Researcher: The target is a DUF4398 domain-containing protein from Pseudomonadota, possibly just one domain of it. The binder is a nanobody, numbered sequentially along its chain.

Target: MKNSPVLMMWLTLLCASVQAADMDAFFANAKNEKGFAASTAAGQVVAGRQRIMAACAEAKTKNPAADCACVERELGQVSDRTFYYESVLAYQAYREKVEALEADDQARYAQLKQQHAQRLSLSRRLETACGKF

Starting nanobody: QVQLQESGGGLVQAGGSLRLSCAASGSTQFIVSMGWYRQAPGKEREFVAGISFRGRTNYADSVKGRFTISRDNDTVYLQMNSLKPEDTAVYYCAAGEPLFGLADRLNYYWGQGTQVTVSS

A model of the two together, with the target as the first chain:
């Protein structure tokens, strides 16, 4: 928490600017900028988008109500930078949950599941707009 | 993209041993698990052994005590001892990574498979 008069203005921006500031802070780290550039050059960002659409198509074979056109549309509104950032968040979230699970720390595991559902804004956006698949 | 290169398959007498290897290359920074599946003719592909990024191992009941999975960086090994004719199958290496924004799901990459044949 920054102790300044700007703190009061900061509180009114918390929901939106915390996510934007988090992504800005992420890319301010040169390692993450290099990772994004390398992933883009290797076609990994494009392949990642395709994998989400393939997962939806497979889910639709078991749940015809799955709305993959909605998923494609919503995902198409997301920049490659945002998509890469969210991919790293999903990776970090998975690792943290596995570490808790393998340490047999069920309270920590449940806490992490809840925290990650709140932080993973693209996952929440897709589910809210398009339903689960 | 991730490429998986398998090796070490072949023909062996019952009671013998084989060691499979699988090297992952390409964009491997998001891989959180690697493992082995197998598919015999006319059967569904089944899980054999897996290892997490932390080194935790899991085995199918049918191979426990006979097979050992291990990892060195982006290469996993499957040591198969006391082989039985029932172990005859194509063995596939698999690597899993979380989908973007779907933290509870893994997307899997697959190798081309290596044949293991155990003669009676």
């Amino acid at each position: 928490m920054k102790n300044s008069p700007v703190l009061m203005m900061w509180l009114t921006l918390l929901c939106a600017s915390v996510q934007a500031a988090d992504m800005d802070a992420f890319f301010a780290n040169a390692k993450n900028e290099k990772g994004f550039a390398a992933s883009t050059a290797a076609g990994q960002v494009v392949a990642g988008r395709q994998r989400i659409m393939a997962a939806c198509a497979e889910a639709k074979t078991k749940n015809p109500a799955a709305d993959c056109a909605c998923v494609e549309r919503e995902l198409g509104q997301v920049s490659d930078r945002t998509f890469y950032y969210e991919s790293v968040l999903a990776y970090q979230a998975y690792r943290e949950k596995v570490e808790a699970l393998e340490a047999d720390d069920q309270a920590r595991y449940a806490q992490l599941k809840q925290q990650h559902a709140q932080r993973l804004s693209l996952s929440r956006r897709l589910e809210t707009a398009c339903g689960k698949f | 993209q991730v490429q998986l290169q398998e090796s070490g398959g072949g023909l062996v007498q019952a009671g013998g041993s084989l060691r499979l290897s699988c090297a992952a290359s390409g964009s491997t920074q998001f891989i959180v698990s690697m493992g082995w599946y197998r598919q015999a003719p006319g059967k569904e592909r089944e899980f054999v052994a897996g290892i997490s990024f932390r080194g935790r191992t899991n085995y199918a009941d049918s191979v426990k005590g006979r097979f050992t999975i291990s990892r060195d960086n982006d290469t996993v090994y499957l040591q198969m001892n006391s082989l039985k004719p029932e172990d005859t199958a194509v063995y596939y290496c698999a690597a899993g990574e979380p989908l973007f924004g779907l933290a509870d799901r893994l997307n899997y990459y697959w190798g081309q498979g290596t044949q293991v044949t155990v003669s009676s």

Where does it sit?

Modeller: On a mostly helical surface that mixes aromatic, aliphatic and charged side chains. CDR1 lies near target Q44 and Y91, CDR2 near R95 to E102, and CDR3 spreads from R51 to the terminal F133. Every structure and outcome here is computed, not measured.

Researcher: Does the F100V mutant, in CDR3, gain or lose predicted affinity compared with the start?

Modeller: It gains. The phenylalanine rests against target F83 and S87, while valine keeps both and also reaches E86. A compact, branched side chain probably fits this helix face better. This mutant becomes the running best.

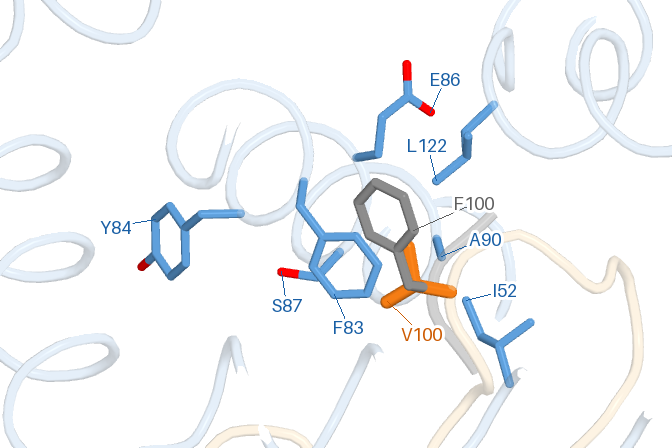
F100V near target F83, E86 and S87, with the old side chain gray, the new one orange and target residues blue. Dashes in these pictures mark polar contacts in a single prediction; some don't hold up in repeat predictions, and the text doesn't count them.

Researcher: If we swap in F53M, in CDR2, does the modelled binder hold on any differently?

Modeller: Yes, its predicted hold weakens. The ring lies across target R95, V98 and E99, whereas methionine finds no lasting partner. Binder R56 also loses its hydrogen bond to the target's E102 backbone. Being hydrophobic seems insufficient here, and F53 stays.

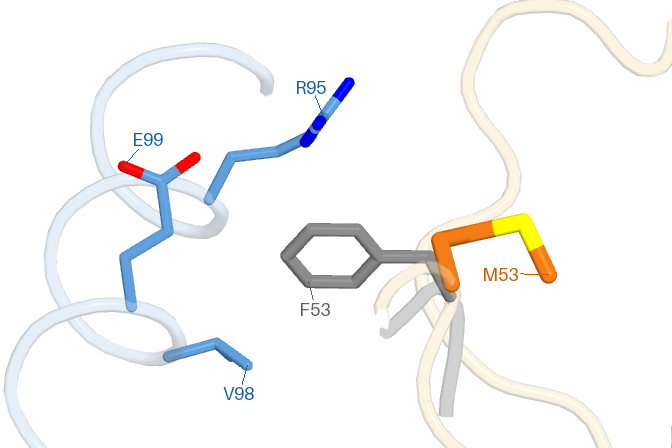
F53M beside target R95, V98 and E99.

Researcher: How would S27A, in CDR1, change the interaction?

Modeller: Hardly at all, by prediction. Alanine gives up serine's hydrogen bond to target Q44 but still touches that residue, so the bond appears dispensable. The running best keeps serine.

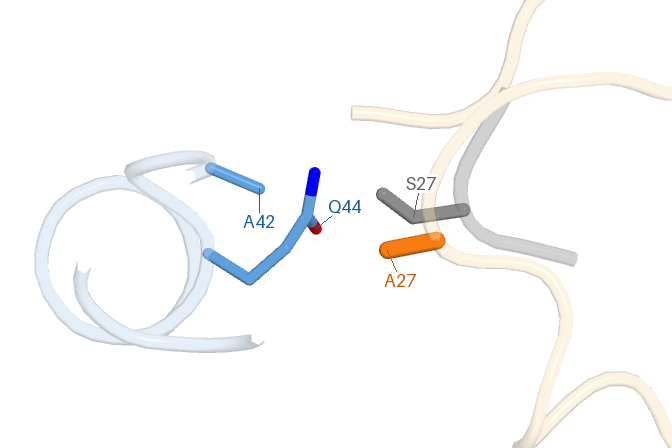
S27A with target A42 and Q44.

Researcher: Does F30H, also in CDR1, gain or lose affinity?

Modeller: It loses predicted affinity. Phenylalanine nestles against target V88 and Y91, and histidine retains only Y91. The smaller, more polar ring probably suits this hydrophobic patch less well, so it is dropped.

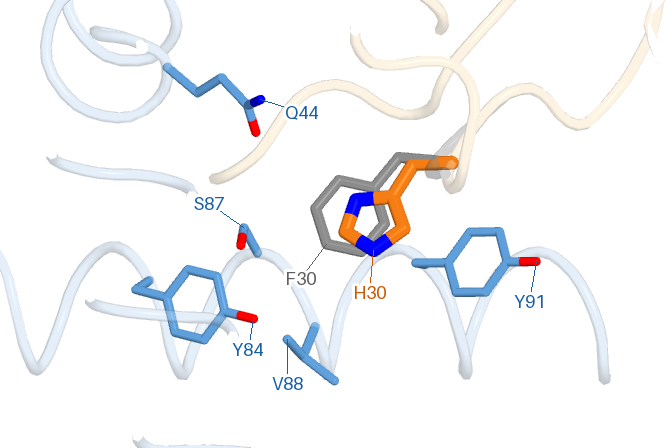
F30H among target Y84, V88 and Y91.

Researcher: With G101S in CDR3, is the hold any different?

Modeller: Yes, it is expected to be weaker. Glycine's backbone hydrogen-bonds to target S123. Serine loses that bond and leans toward target I52 and F133, while binder Y109 settles against target R51. Adding a side chain may disturb the loop's shape. G101 remains.

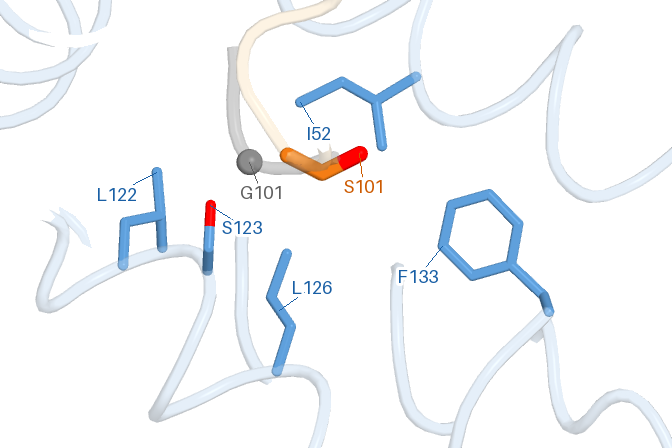
G101S near target I52, S123 and F133.

Researcher: What would Y109R, at the end of CDR3, do?

Modeller: It likely wouldn't change the computed binding. Tyrosine's hydrogen bond to target R51 goes, and arginine makes no stable contact. Elsewhere, binder V100 trades target F83 and S87 for L122, R56 loses its backbone bond to E102, and E97 and R105 gain contacts with R51 and F133. These shifts may cancel out. The change isn't carried forward.

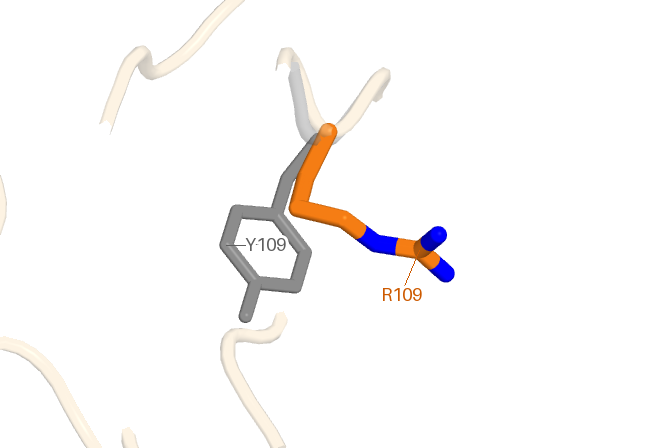
Y109R, with the old binder laid onto the new pose and no target residue near enough to draw.

Researcher: Does F53N raise or lower affinity?

Modeller: It lowers predicted affinity. Asparagine hydrogen-bonds to target Y91 but abandons R95, V98 and E99, and binder R54 and R56 each lose some contact with target E102. Taken with methionine, this suggests the broad ring both covers the helix and steadies CDR2. Phenylalanine stays.

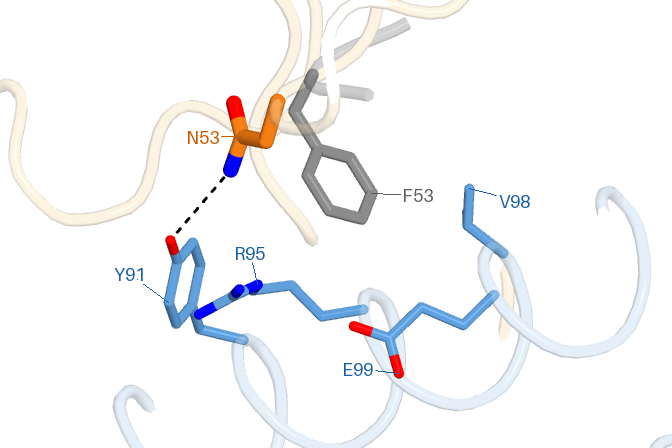
F53N with target Y91, R95, V98 and E99.

Researcher: If we swap in N107H, in CDR3, does the grip differ?

Modeller: Yes, the modelled binder holds on better. Asparagine only rests against target R51, while histidine adds a hydrogen bond, and binder Y109 closes in on the same arginine. A neutral imidazole can accept a hydrogen bond and offer a flat face, which plausibly suits the guanidinium group. The running best is now F100V/N107H.

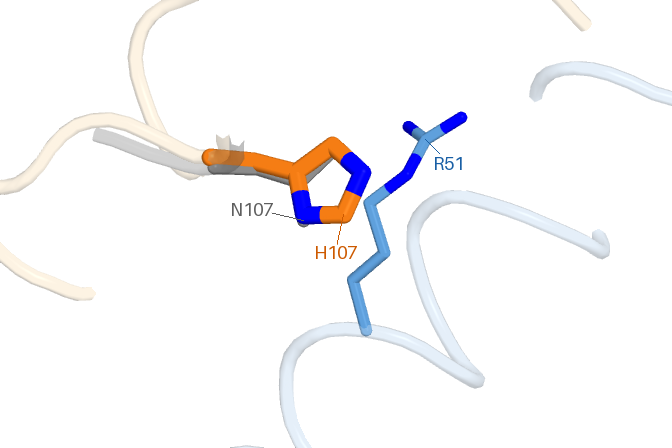
N107H next to target R51.

Researcher: How would A103G, in CDR3, affect the interaction?

Modeller: Predicted binding stays about level. Both residues merely graze target S123, so the methyl group seems to contribute little. Binder Q29 replaces S27 in hydrogen-bonding to target Q44, Q1 bonds to R51, and L102 meets I52, with no net benefit. Alanine is retained.

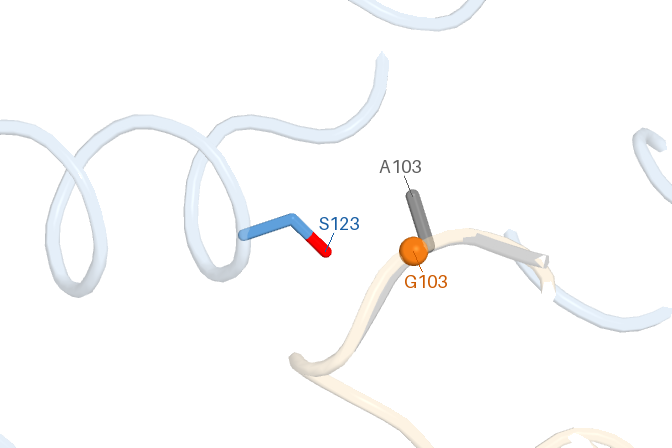
A103G near target S123.

Researcher: Is affinity gained or lost with V32D, in CDR1?

Modeller: The prediction is a large loss. Valine sits against target Y91 and Y94, and aspartate keeps only Y94. Binder R54 also loses its salt bridge to target E102, and Y109 eases off R51. Stripping water from a carboxylate beside aromatic rings is probably costly. V32 stays.

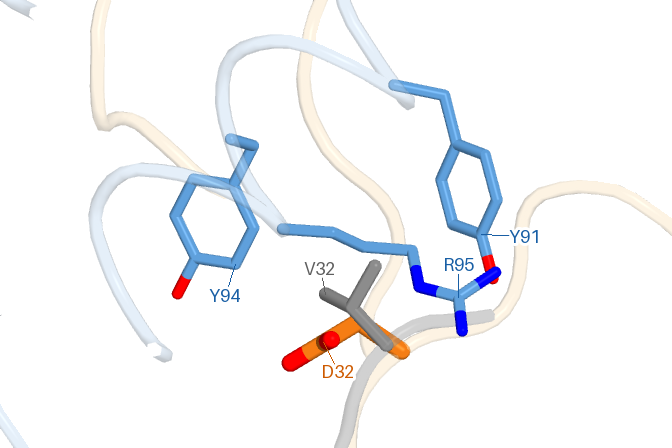
V32D beside target Y91, Y94 and R95.

Researcher: Does the binder hold differently with R105N, in CDR3?

Modeller: Yes, less firmly in the model. Arginine hydrogen-bonds to the backbone of target F133, and asparagine engages nothing consistently. It is probably too short, and it lacks a positive charge to complement the chain's end. The running best is unchanged.

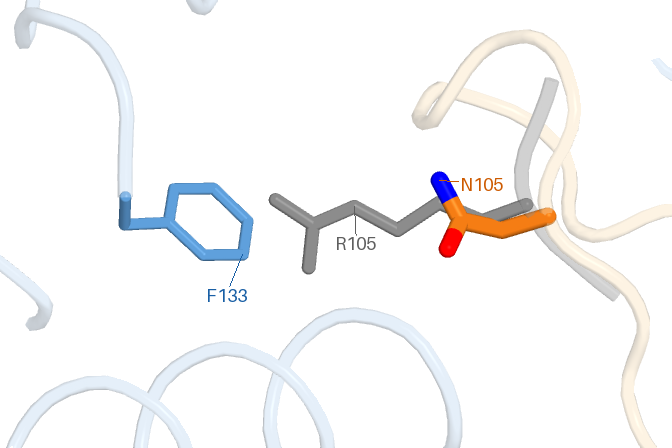
R105N with target F133.

Researcher: How would V100D change things?

Modeller: It would greatly weaken predicted binding. Aspartate keeps target F83, touches G48 and forms a salt bridge with R51, but leaves E86 and S87. Neighbouring CDR3 residues gain contacts, while binder F30 loses target Y84. Even with a salt bridge, a negative charge seems ill suited to a spot between hydrophobic F83 and acidic E86. Valine remains.

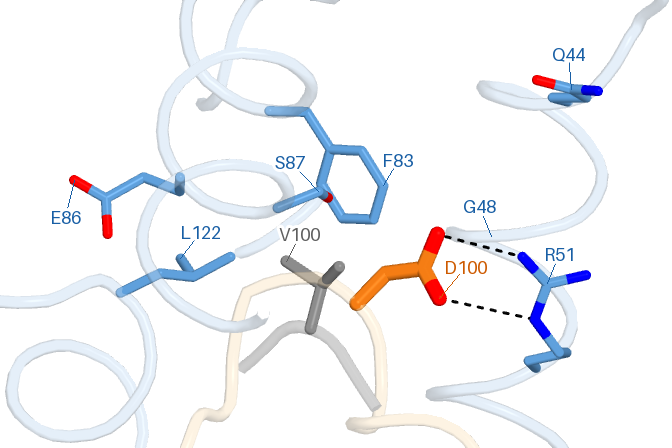
V100D among target G48, R51, F83, E86 and S87.

Researcher: Does L106Y, in CDR3, gain or lose affinity?

Modeller: It loses heavily in the prediction. Both side chains lie against target Y94, so that contact alone doesn't explain it. Binder S52 loses its hydrogen bond to target E102, F53 shifts from E99 toward Y94, and CDR1 readjusts. The bulkier ring may nudge the other loops out of place. L106 is kept.

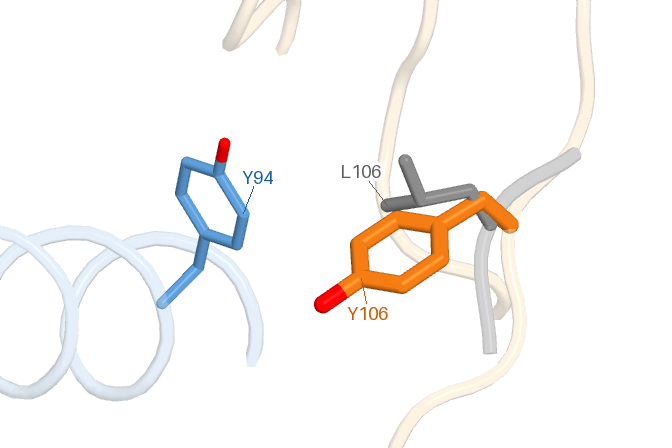
L106Y against target Y94.

Researcher: If we swap in G101S with H107 now present, is the hold any different?

Modeller: Yes, it is predicted to weaken again. This time serine preserves the backbone bond to target S123 and also nestles against it, though binder Y109 eases off target R51. Losing the S123 bond therefore can't explain both results. Glycine's backbone freedom may be what matters, and it stays.

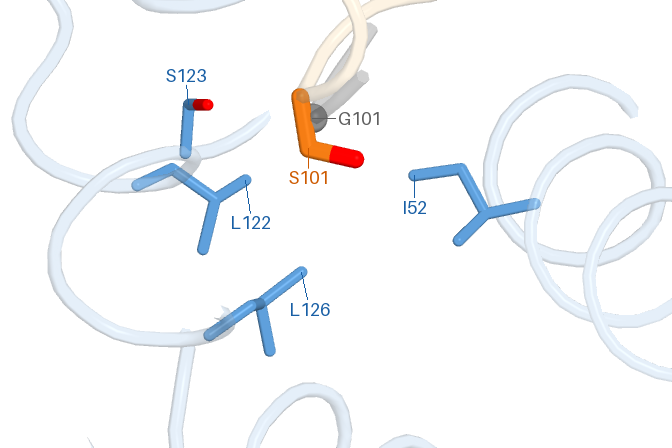
G101S with target I52, L122, S123 and L126.

Researcher: How would A103R change the interaction?

Modeller: It would strengthen it, the model predicts. Where alanine just brushes target S123, arginine stretches along H116, A117 and L120 and forms a salt bridge with E127. That extra reach apparently outweighs the nearby like charge of target K132 and binder F53's lost contact with E99. The Q1 and Q29 hydrogen bonds appear too, but they also came with glycine, without benefit. This change is carried forward.

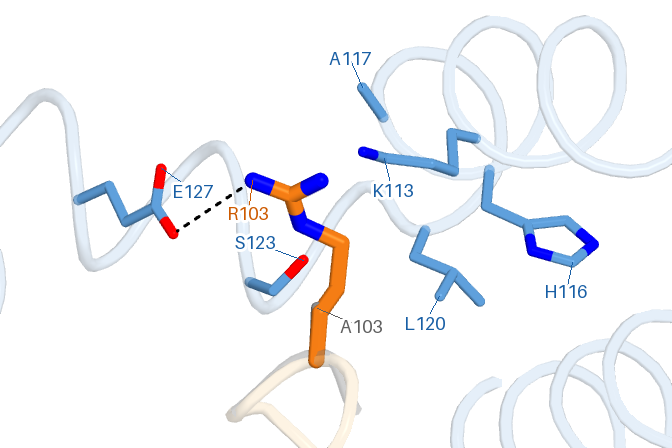
A103R near target H116, A117, L120 and E127.

Researcher: Which design is best overall?

Modeller: F100V/A103R/N107H, with all its changes in CDR3. Its predicted binding is far better than the start's, and its interface is modelled with confidence.

Final nanobody: QVQLQESGGGLVQAGGSLRLSCAASGSTQFIVSMGWYRQAPGKEREFVAGISFRGRTNYADSVKGRFTISRDNDTVYLQMNSLKPEDTAVYYCAAGEPLVGLRDRLHYYWGQGTQVTVSS

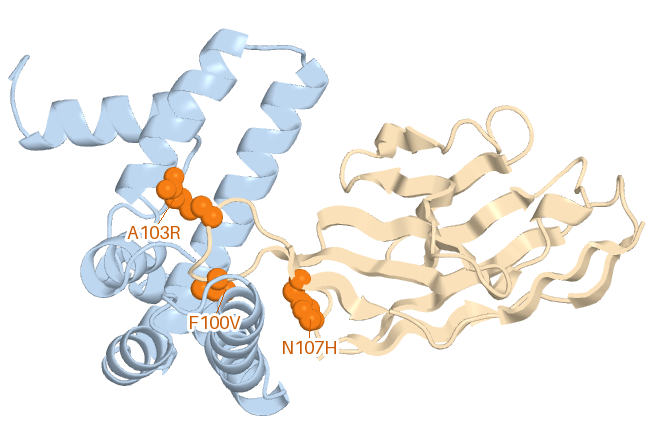
The final complex, with the target pale blue, the binder pale orange and side chains that differ from the start as orange spheres.

Researcher: So what does this target want from a binder?

Modeller: The predictions favor nonpolar cover for the helix running from target F83 to V98. That means phenylalanine at binder positions 30 and 53, valine at 32 and 100, and leucine at 106.

Around that core, they favor histidine at 107 for target R51 and a long, positive side chain at 103 to reach E127. Binder R54, E97 and D104 supply further salt bridges, though none was varied. Glycine is preferred over serine at 101, and arginine over asparagine at 105, although their hydrogen bonds don't show in the final model. Positions 27 and 109 look more tolerant.

They argue against aspartate at 32 or 100, tyrosine's bulk at 106, and replacing the phenylalanines at 30 and 53 with more polar or flexible side chains. A new hydrogen bond or salt bridge is not expected to help if it costs the close nonpolar fit.